Editing a nanobody against an SCP2 domain-containing protein

The target was an SCP2 domain-containing protein from Pseudomonadota.

Target sequence: MTLPLETLKERAAGDALLARFALDFDCALLIGDGDTDWLVRITRGEVVQVTKGPFIMPKTDLRLRAASDTWSKFLAPVPPPGYHDLLALRRFRRIQIEGDIQLMSAYLFYLKRLFALLRA

Starting nanobody, numbered sequentially along the chain: QVQLVESGGGLVQVGGSLRLSCVVSGSTIEDAVMGWYRQAPGKRREMVADILSGDWTVYAGSVKGRFTISRDNAKKTSYLQMNNVKPEDTGVYYCRLRGEDVYWGQGTQVTVSS

Predicted complex (target, then binder):
Amino acid sequence: MTLPLETLKERAAGDALLARFALDFDCALLIGDGDTDWLVRITRGEVVQVTKGPFIMPKTDLRLRAASDTWSKFLAPVPPPGYHDLLALRRFRRIQIEGDIQLMSAYLFYLKRLFALLRA
Amino acid sequence: QVQLVESGGGLVQVGGSLRLSCVVSGSTIEDAVMGWYRQAPGKRREMVADILSGDWTVYAGSVKGRFTISRDNAKKTSYLQMNNVKPEDTGVYYCRLRGEDVYWGQGTQVTVSS
């Protein structure tokens, strides 16, 4: 199962919890789903663009990369233990997180809500 | 009711050390982001340090190498060890707990004097 990132902009539009976490968040977010990269552009807390790779040297603020199997478990309606949270994924070395970590720390709950919107 | 209480602020000489503590009641802290923020006179509140689960720490560039954030989840306490303090470190230091909601302490004054 691949991440349903094509629909992310529509899922995020008008979400009240995302708006609660969103004030002033600007981010070029790269999400790696196995060998497929996606670029999610966020401007003042709104998802304004989602683009499927491949990319040549994209300018990014944060990069979140995991195997497709990891994403499938993380996005399951009831994730297995250790797959329930972005920081659990990192703690157990199931996701690689790179870039502006201060930005990630500041907007961690925005990012958590963004992925929650992808759950089926 | 979640409450955060800072302590350990005060007067410290340039180059000295000070340890701030923040005790949390009404919540656990191990799954939250604990942070320290500061506000100098006439400036906006700025991040000093955050500690995420698994002891992943993030520092403002101006304090990296001098300040250390830590926590004791059993005691529900976050610490900021401030070493080699400078006059620009003067300000009110606020503890922050970030879970689904954000909670702030009332702040503790740190004054660096020569």

Every structure and binding effect described here was computed rather than measured.

What Leu52Val + Ser53Ala did to predicted binding was weaken it. In the starting binder's CDR2 loop, Leu52 rested against the target's Leu87 and Ser105, while Ser53 grazed Leu87. The edited design had no reliable placement on the target. Valine may have been too short to replace leucine, although either edit could have been responsible. The starting nanobody remained the current lead.

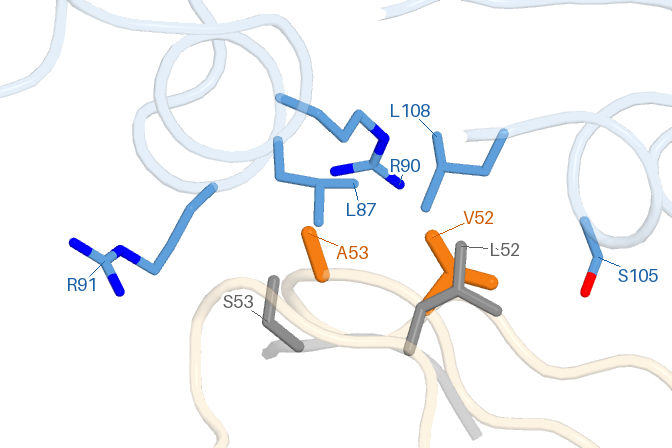
Leu52Val + Ser53Ala, with old side chains in gray, new ones in orange and target residues, including Leu87 and Ser105, in blue. Dashes in these pictures mark polar contacts in a single prediction; a bond that most other predictions lack is treated as absent in the text.

When Leu52Glu + Ser53Thr went into the binder, predicted affinity fell sharply. No dependable complex emerged to show new contacts, but a charged glutamate would plausibly be a poor neighbor for the target's nonpolar Leu87.

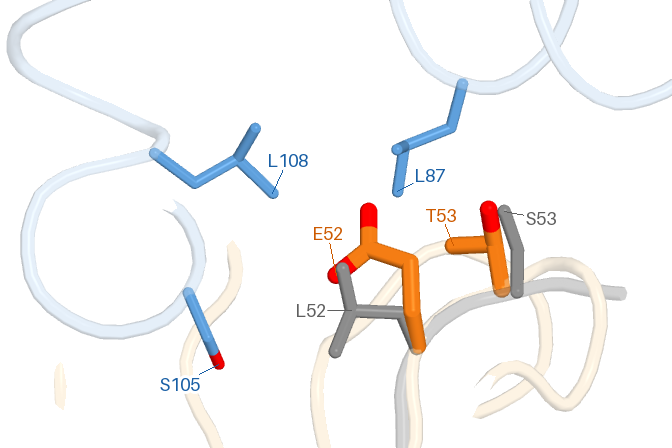
Leu52Glu + Ser53Thr laid onto the earlier pose, near target Leu87, Ser105 and Leu108.

A quick computational pass on Val33Thr + Asp50Lys suggested that it hurt binding badly. Val33 in CDR1 had lightly touched target Ser105 and Leu108, and Asp50 in CDR2 had hydrogen-bonded to Ser105. Lysine's greater length and opposite charge may have disrupted that bond, though the new arrangement was uncertain and the threonine could have contributed.

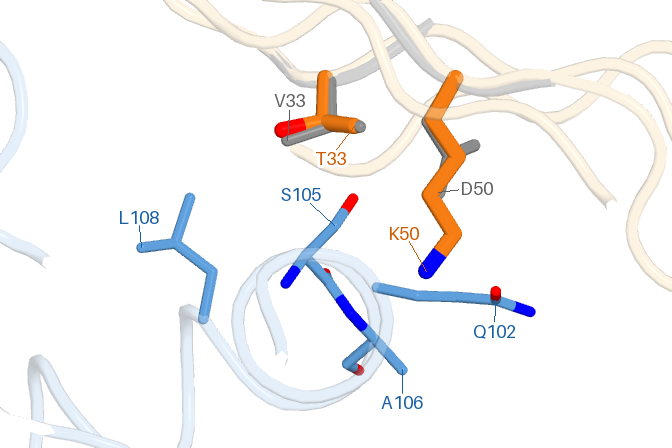
Val33Thr + Asp50Lys laid onto the earlier pose, near target Gln102, Ser105 and Leu108.

The effect of Gly54Asp was to weaken modelled binding. This CDR2 glycine had no persistent target contact, and the variant could not be placed with confidence, so contacts did not explain the loss.

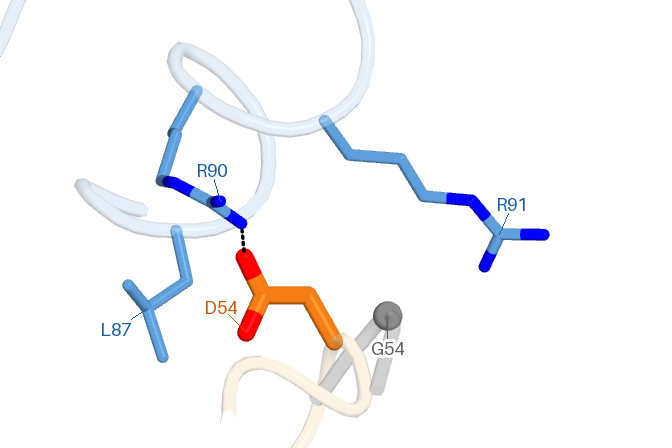
Gly54Asp with target Leu87, Arg90 and Arg91.

With Val58Asn in the binder, expected affinity fell. Val58 in CDR2 had packed against target Ile101 and Gln102. The variant's position was unresolved, but a polar amide probably suited that patch less well than valine's branched hydrocarbon.

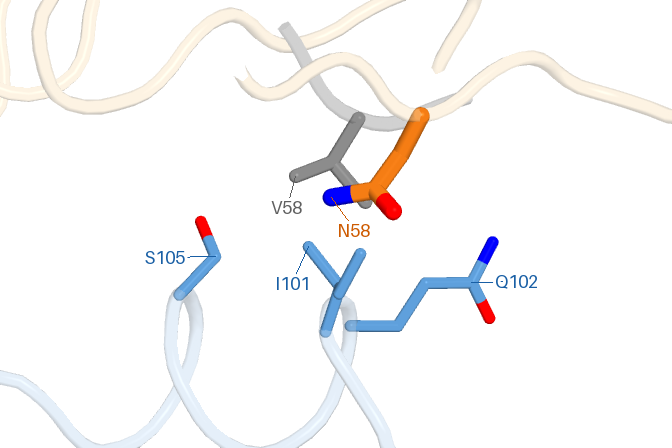
Val58Asn with target Ile101, Gln102 and Ser105.

Ser53Arg seemed, in the prediction, to hurt binding severely. The binder's small serine had only brushed target Leu87, and the arginine design found no convincing fit. A long, charged side chain may have lacked room there.

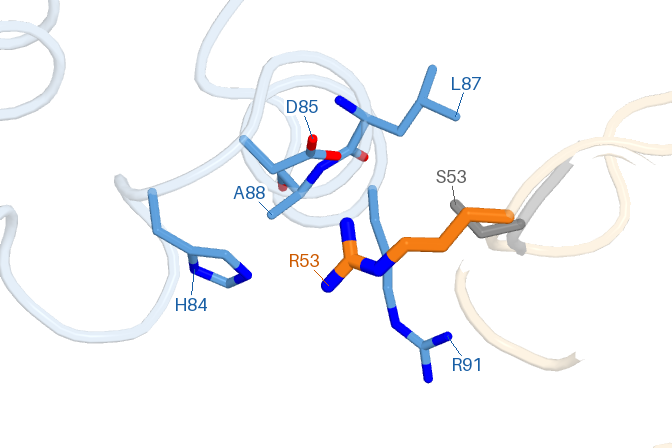
Ser53Arg laid onto the earlier pose, near target Asp85, Leu87 and Arg91.

What Trp56Leu did to predicted binding was strengthen it. Trp56 in CDR2 had lain across target Leu87, Arg90, Ile97, Ile101 and Met104, of which leucine kept only Arg90 and Ile101. Elsewhere, binder Met47 lost its contact with target Gln102, as did binder Leu52 with target Leu87.

In exchange, CDR1 engaged. Its Glu30 made a backbone hydrogen bond with target Arg91, and its Asp31 hydrogen-bonded to target His84 and packed against Asp85. The smaller side chain may have let the nanobody settle differently, a reminder that a residue with many neighbors can still be worth replacing. This design became the current lead.

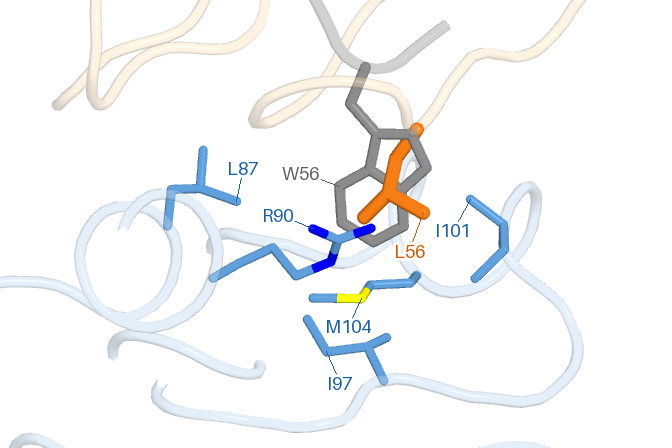
Trp56Leu with target Leu87, Arg90, Ile97, Ile101 and Met104.

When Asp31Leu + Asp50Gly was put into that lead, computed affinity dropped. Binder Asp31 had sat near the like charge of target Asp85, but it had also formed a salt bridge with Arg91, a hydrogen bond with His84 and a backbone hydrogen bond with Lys112. Leucine could not supply the polar side-chain interactions, nor could glycine replace the bond from binder Asp50 to target Ser105. Either loss might have mattered, and no trustworthy structure emerged.

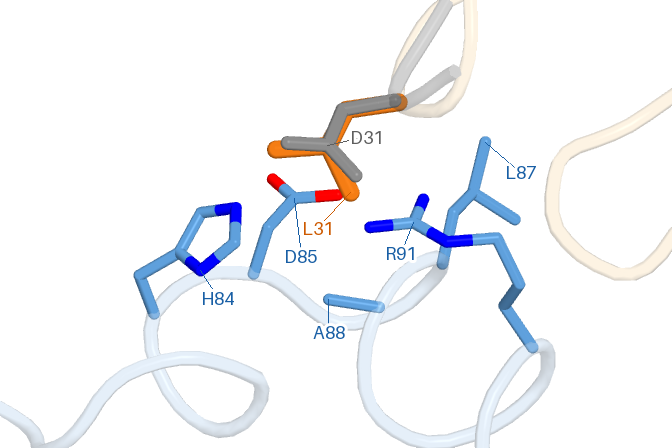
Asp31Leu laid onto the earlier pose, near target His84, Asp85 and Arg91.

A pass on Ser53Arg, now alongside Leu56, predicted serious harm to binding. In the current lead, Ser53 packed against target Leu87 and hydrogen-bonded to its backbone. Arginine again left the complex ill-defined, supporting the inference that this position needed something small.

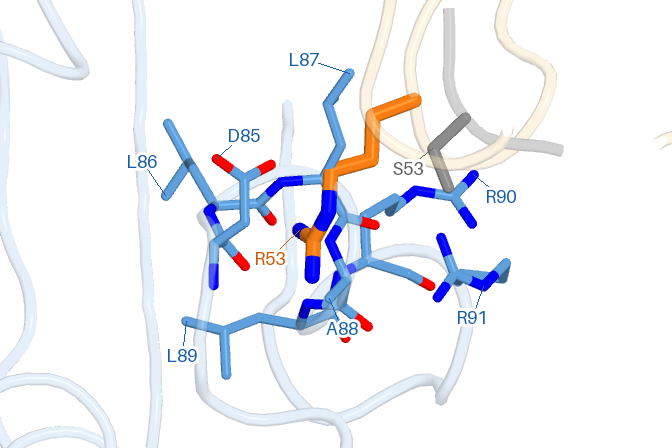
Ser53Arg laid onto the earlier pose, beside the target stretch from Asp85 to Arg91.

The effect of Arg98Gln was to strengthen modelled binding. Arg98 in CDR3 had hydrogen-bonded to the side chain and backbone of target Ser105 and leaned on Phe109. Glutamine kept that packing and bonded to the backbone of target Ser105, Ala106, Leu108 and Phe109. Its amide can both donate and accept hydrogen bonds, which probably suited this backbone better than arginine's donor-only side chain.

The nanobody also shifted. Its Val33, Met47 and Asp50 gained packing against target Phe109, Gln102 and Ser105, respectively. The CDR1 hydrogen bonds to target Arg91 and His84 disappeared, along with the close approach of binder Asp31 to the like-charged target Asp85. The current lead now carried Trp56Leu + Arg98Gln.

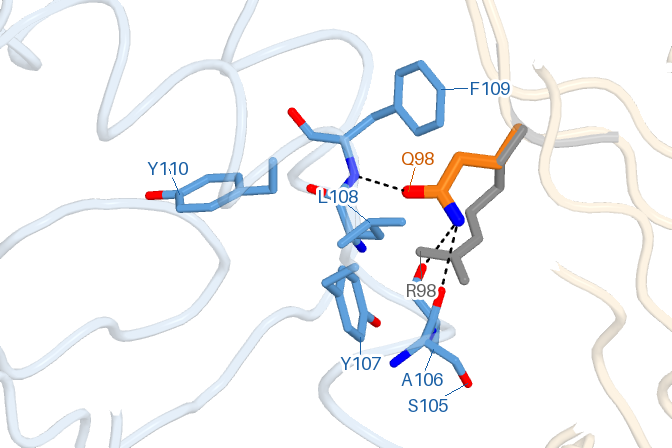
Arg98Gln with target Ser105 through Tyr110, the old binder laid onto the new pose.

Once Asp50Glu + Val102Leu was introduced, predicted affinity fell steeply. Binder Asp50 had packed against and hydrogen-bonded to target Ser105, while Val102 in CDR3 had touched target Phe21. Both edits preserved chemistry but added length, so crowding was a possible cause, though the new contacts could not be established.

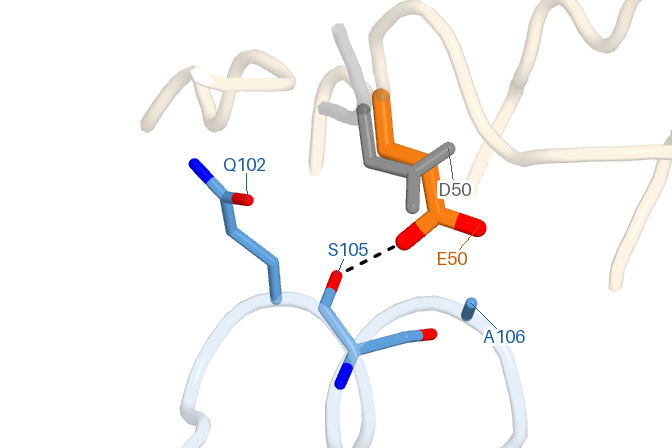
Asp50Glu with target Gln102, Ser105 and Ala106.

Gly54Asp + Gln98Lys looked very damaging to computed binding. Binder Gly54 still had no steady partner, whereas Gln98 held the target backbone around Ser105 to Phe109. Lysine's side chain cannot accept hydrogen bonds, making it a reasonable suspect, but the design lacked a credible pose and the edits were not separated.

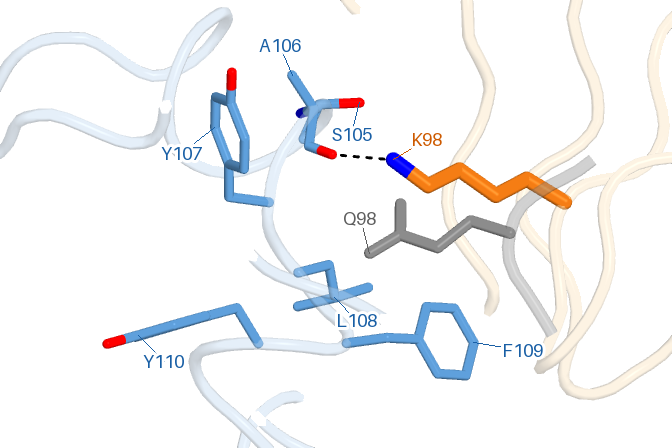
Gln98Lys with target Ser105 through Tyr110.

What Val58Met + Gly99Phe did to expected binding was weaken it greatly. Binder Val58 had nestled against target Ile101, Gln102 and Ser105, and Gly99 in CDR3 had skimmed target Phe21 and Phe109. The variant's placement was unclear, and either larger side chain may have exceeded the available space.

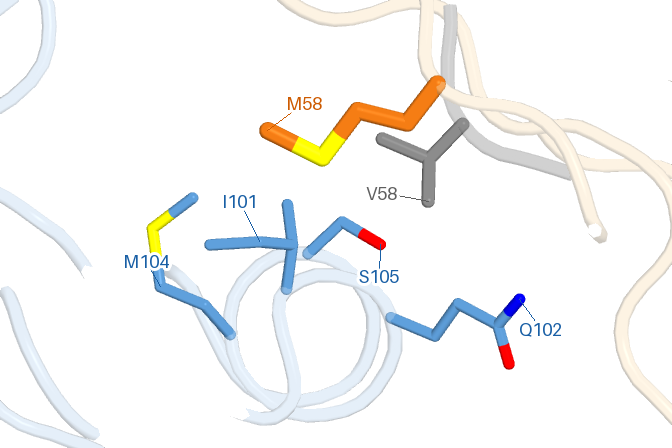
Val58Met with target Ile101, Gln102, Met104 and Ser105.

When Gly54Asp + Leu56Phe went into the binder, predicted affinity rose. Where glycine had made no lasting contact, Asp54 formed a salt bridge with target Arg90, and Phe56 packed against the same arginine, as Leu56 had. Arginine offers both a positive charge for a carboxylate and a flat surface for an aromatic ring.

Gly54Asp alone had been unfavorable in the starting nanobody, so any benefit from it presumably depended on its surroundings, and neither edit could take sole credit. Both were carried into the current lead.

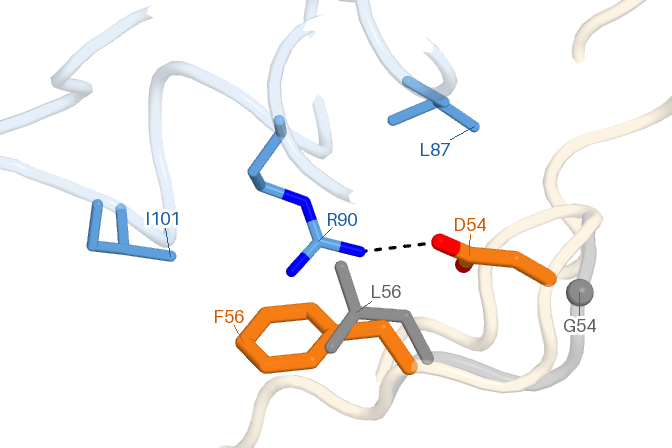
Gly54Asp + Leu56Phe with target Leu87, Arg90 and Ile101.

A quick look at Asp54Ser + Val102Phe showed a large predicted loss of binding. Serine gave up the salt bridge to target Arg90, and the nanobody adopted a different pose, with its residue 102 leaving target Phe21 for Ile97 and Ile101. The lost charge, the added bulk or both could have driven the move.

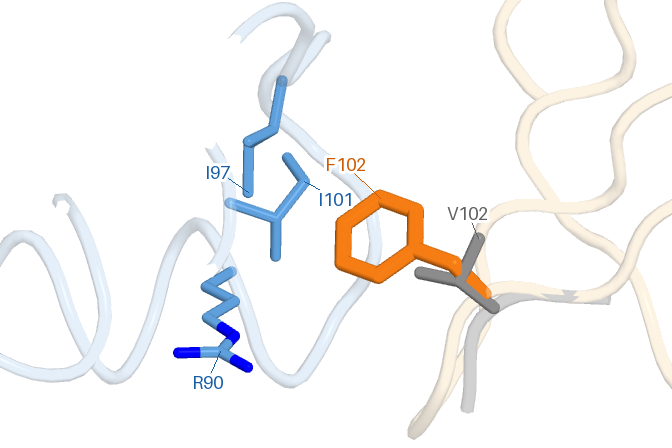
Val102Phe with target Arg90, Ile97 and Ile101, the old binder laid onto the new pose.

What Glu30Asp did to modelled binding was leave it about the same. By this stage, neither side chain at this CDR1 position made a sustained target contact, so shortening it probably changed little. The current lead kept Glu30.

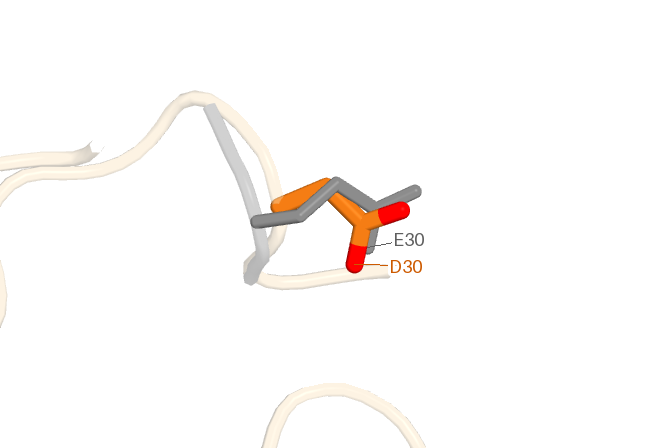
Glu30Asp, with no target residue close enough to be drawn.

With Val58Ala in the binder, computed affinity fell a long way. Alanine lacks the branches with which valine had met target Ile101, Gln102 and Ser105. No reliable complex was obtained, but this lone edit suggested that the packing there mattered.

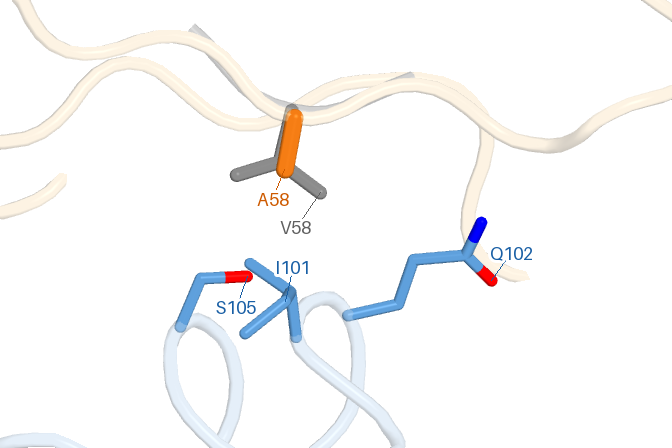
Val58Ala with target Ile101, Gln102 and Ser105.

The best design overall carried Gly54Asp + Trp56Phe + Arg98Gln. It was predicted to bind far better than the starting nanobody, with a confidently modelled interface.

Final sequence: QVQLVESGGGLVQVGGSLRLSCVVSGSTIEDAVMGWYRQAPGKRREMVADILSDDFTVYAGSVKGRFTISRDNAKKTSYLQMNNVKPEDTGVYYCRLQGEDVYWGQGTQVTVSS

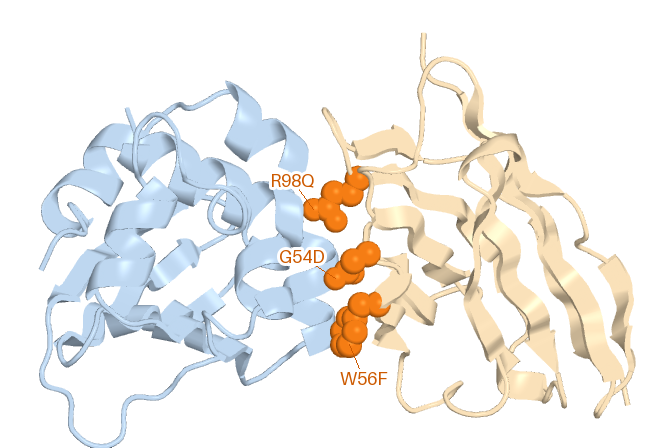
The final complex, with the target in pale blue, the binder in pale orange and the side chains changed from the start as orange spheres.

The predictions favored a binder that gripped the target's Ile101 to Phe109 region with closely fitted side chains. That meant a neutral amide at binder position 98 to bond with the target backbone, aspartate at 50 for target Ser105, and a compact, branched valine at 58. They also favored an acid at binder position 54 paired with phenylalanine at 56, both meeting target Arg90. Around these, binder Leu52 covered target Leu87, Val33 met target Leu108 and Phe109, Met47 met target Gln102, and Val102 met target Phe21. Binder Arg96 bonded to the backbone of target Ala106, and binder Asp101 formed a salt bridge with target Arg20.

The clearest things to avoid, by prediction, were arginine at binder position 53, a positive charge at 98, and a smaller or polar residue at 58. Replacing binder Asp50 or Leu52, or adding bulk at 58, 99 or 102, was also disfavored, although that evidence came only from paired edits.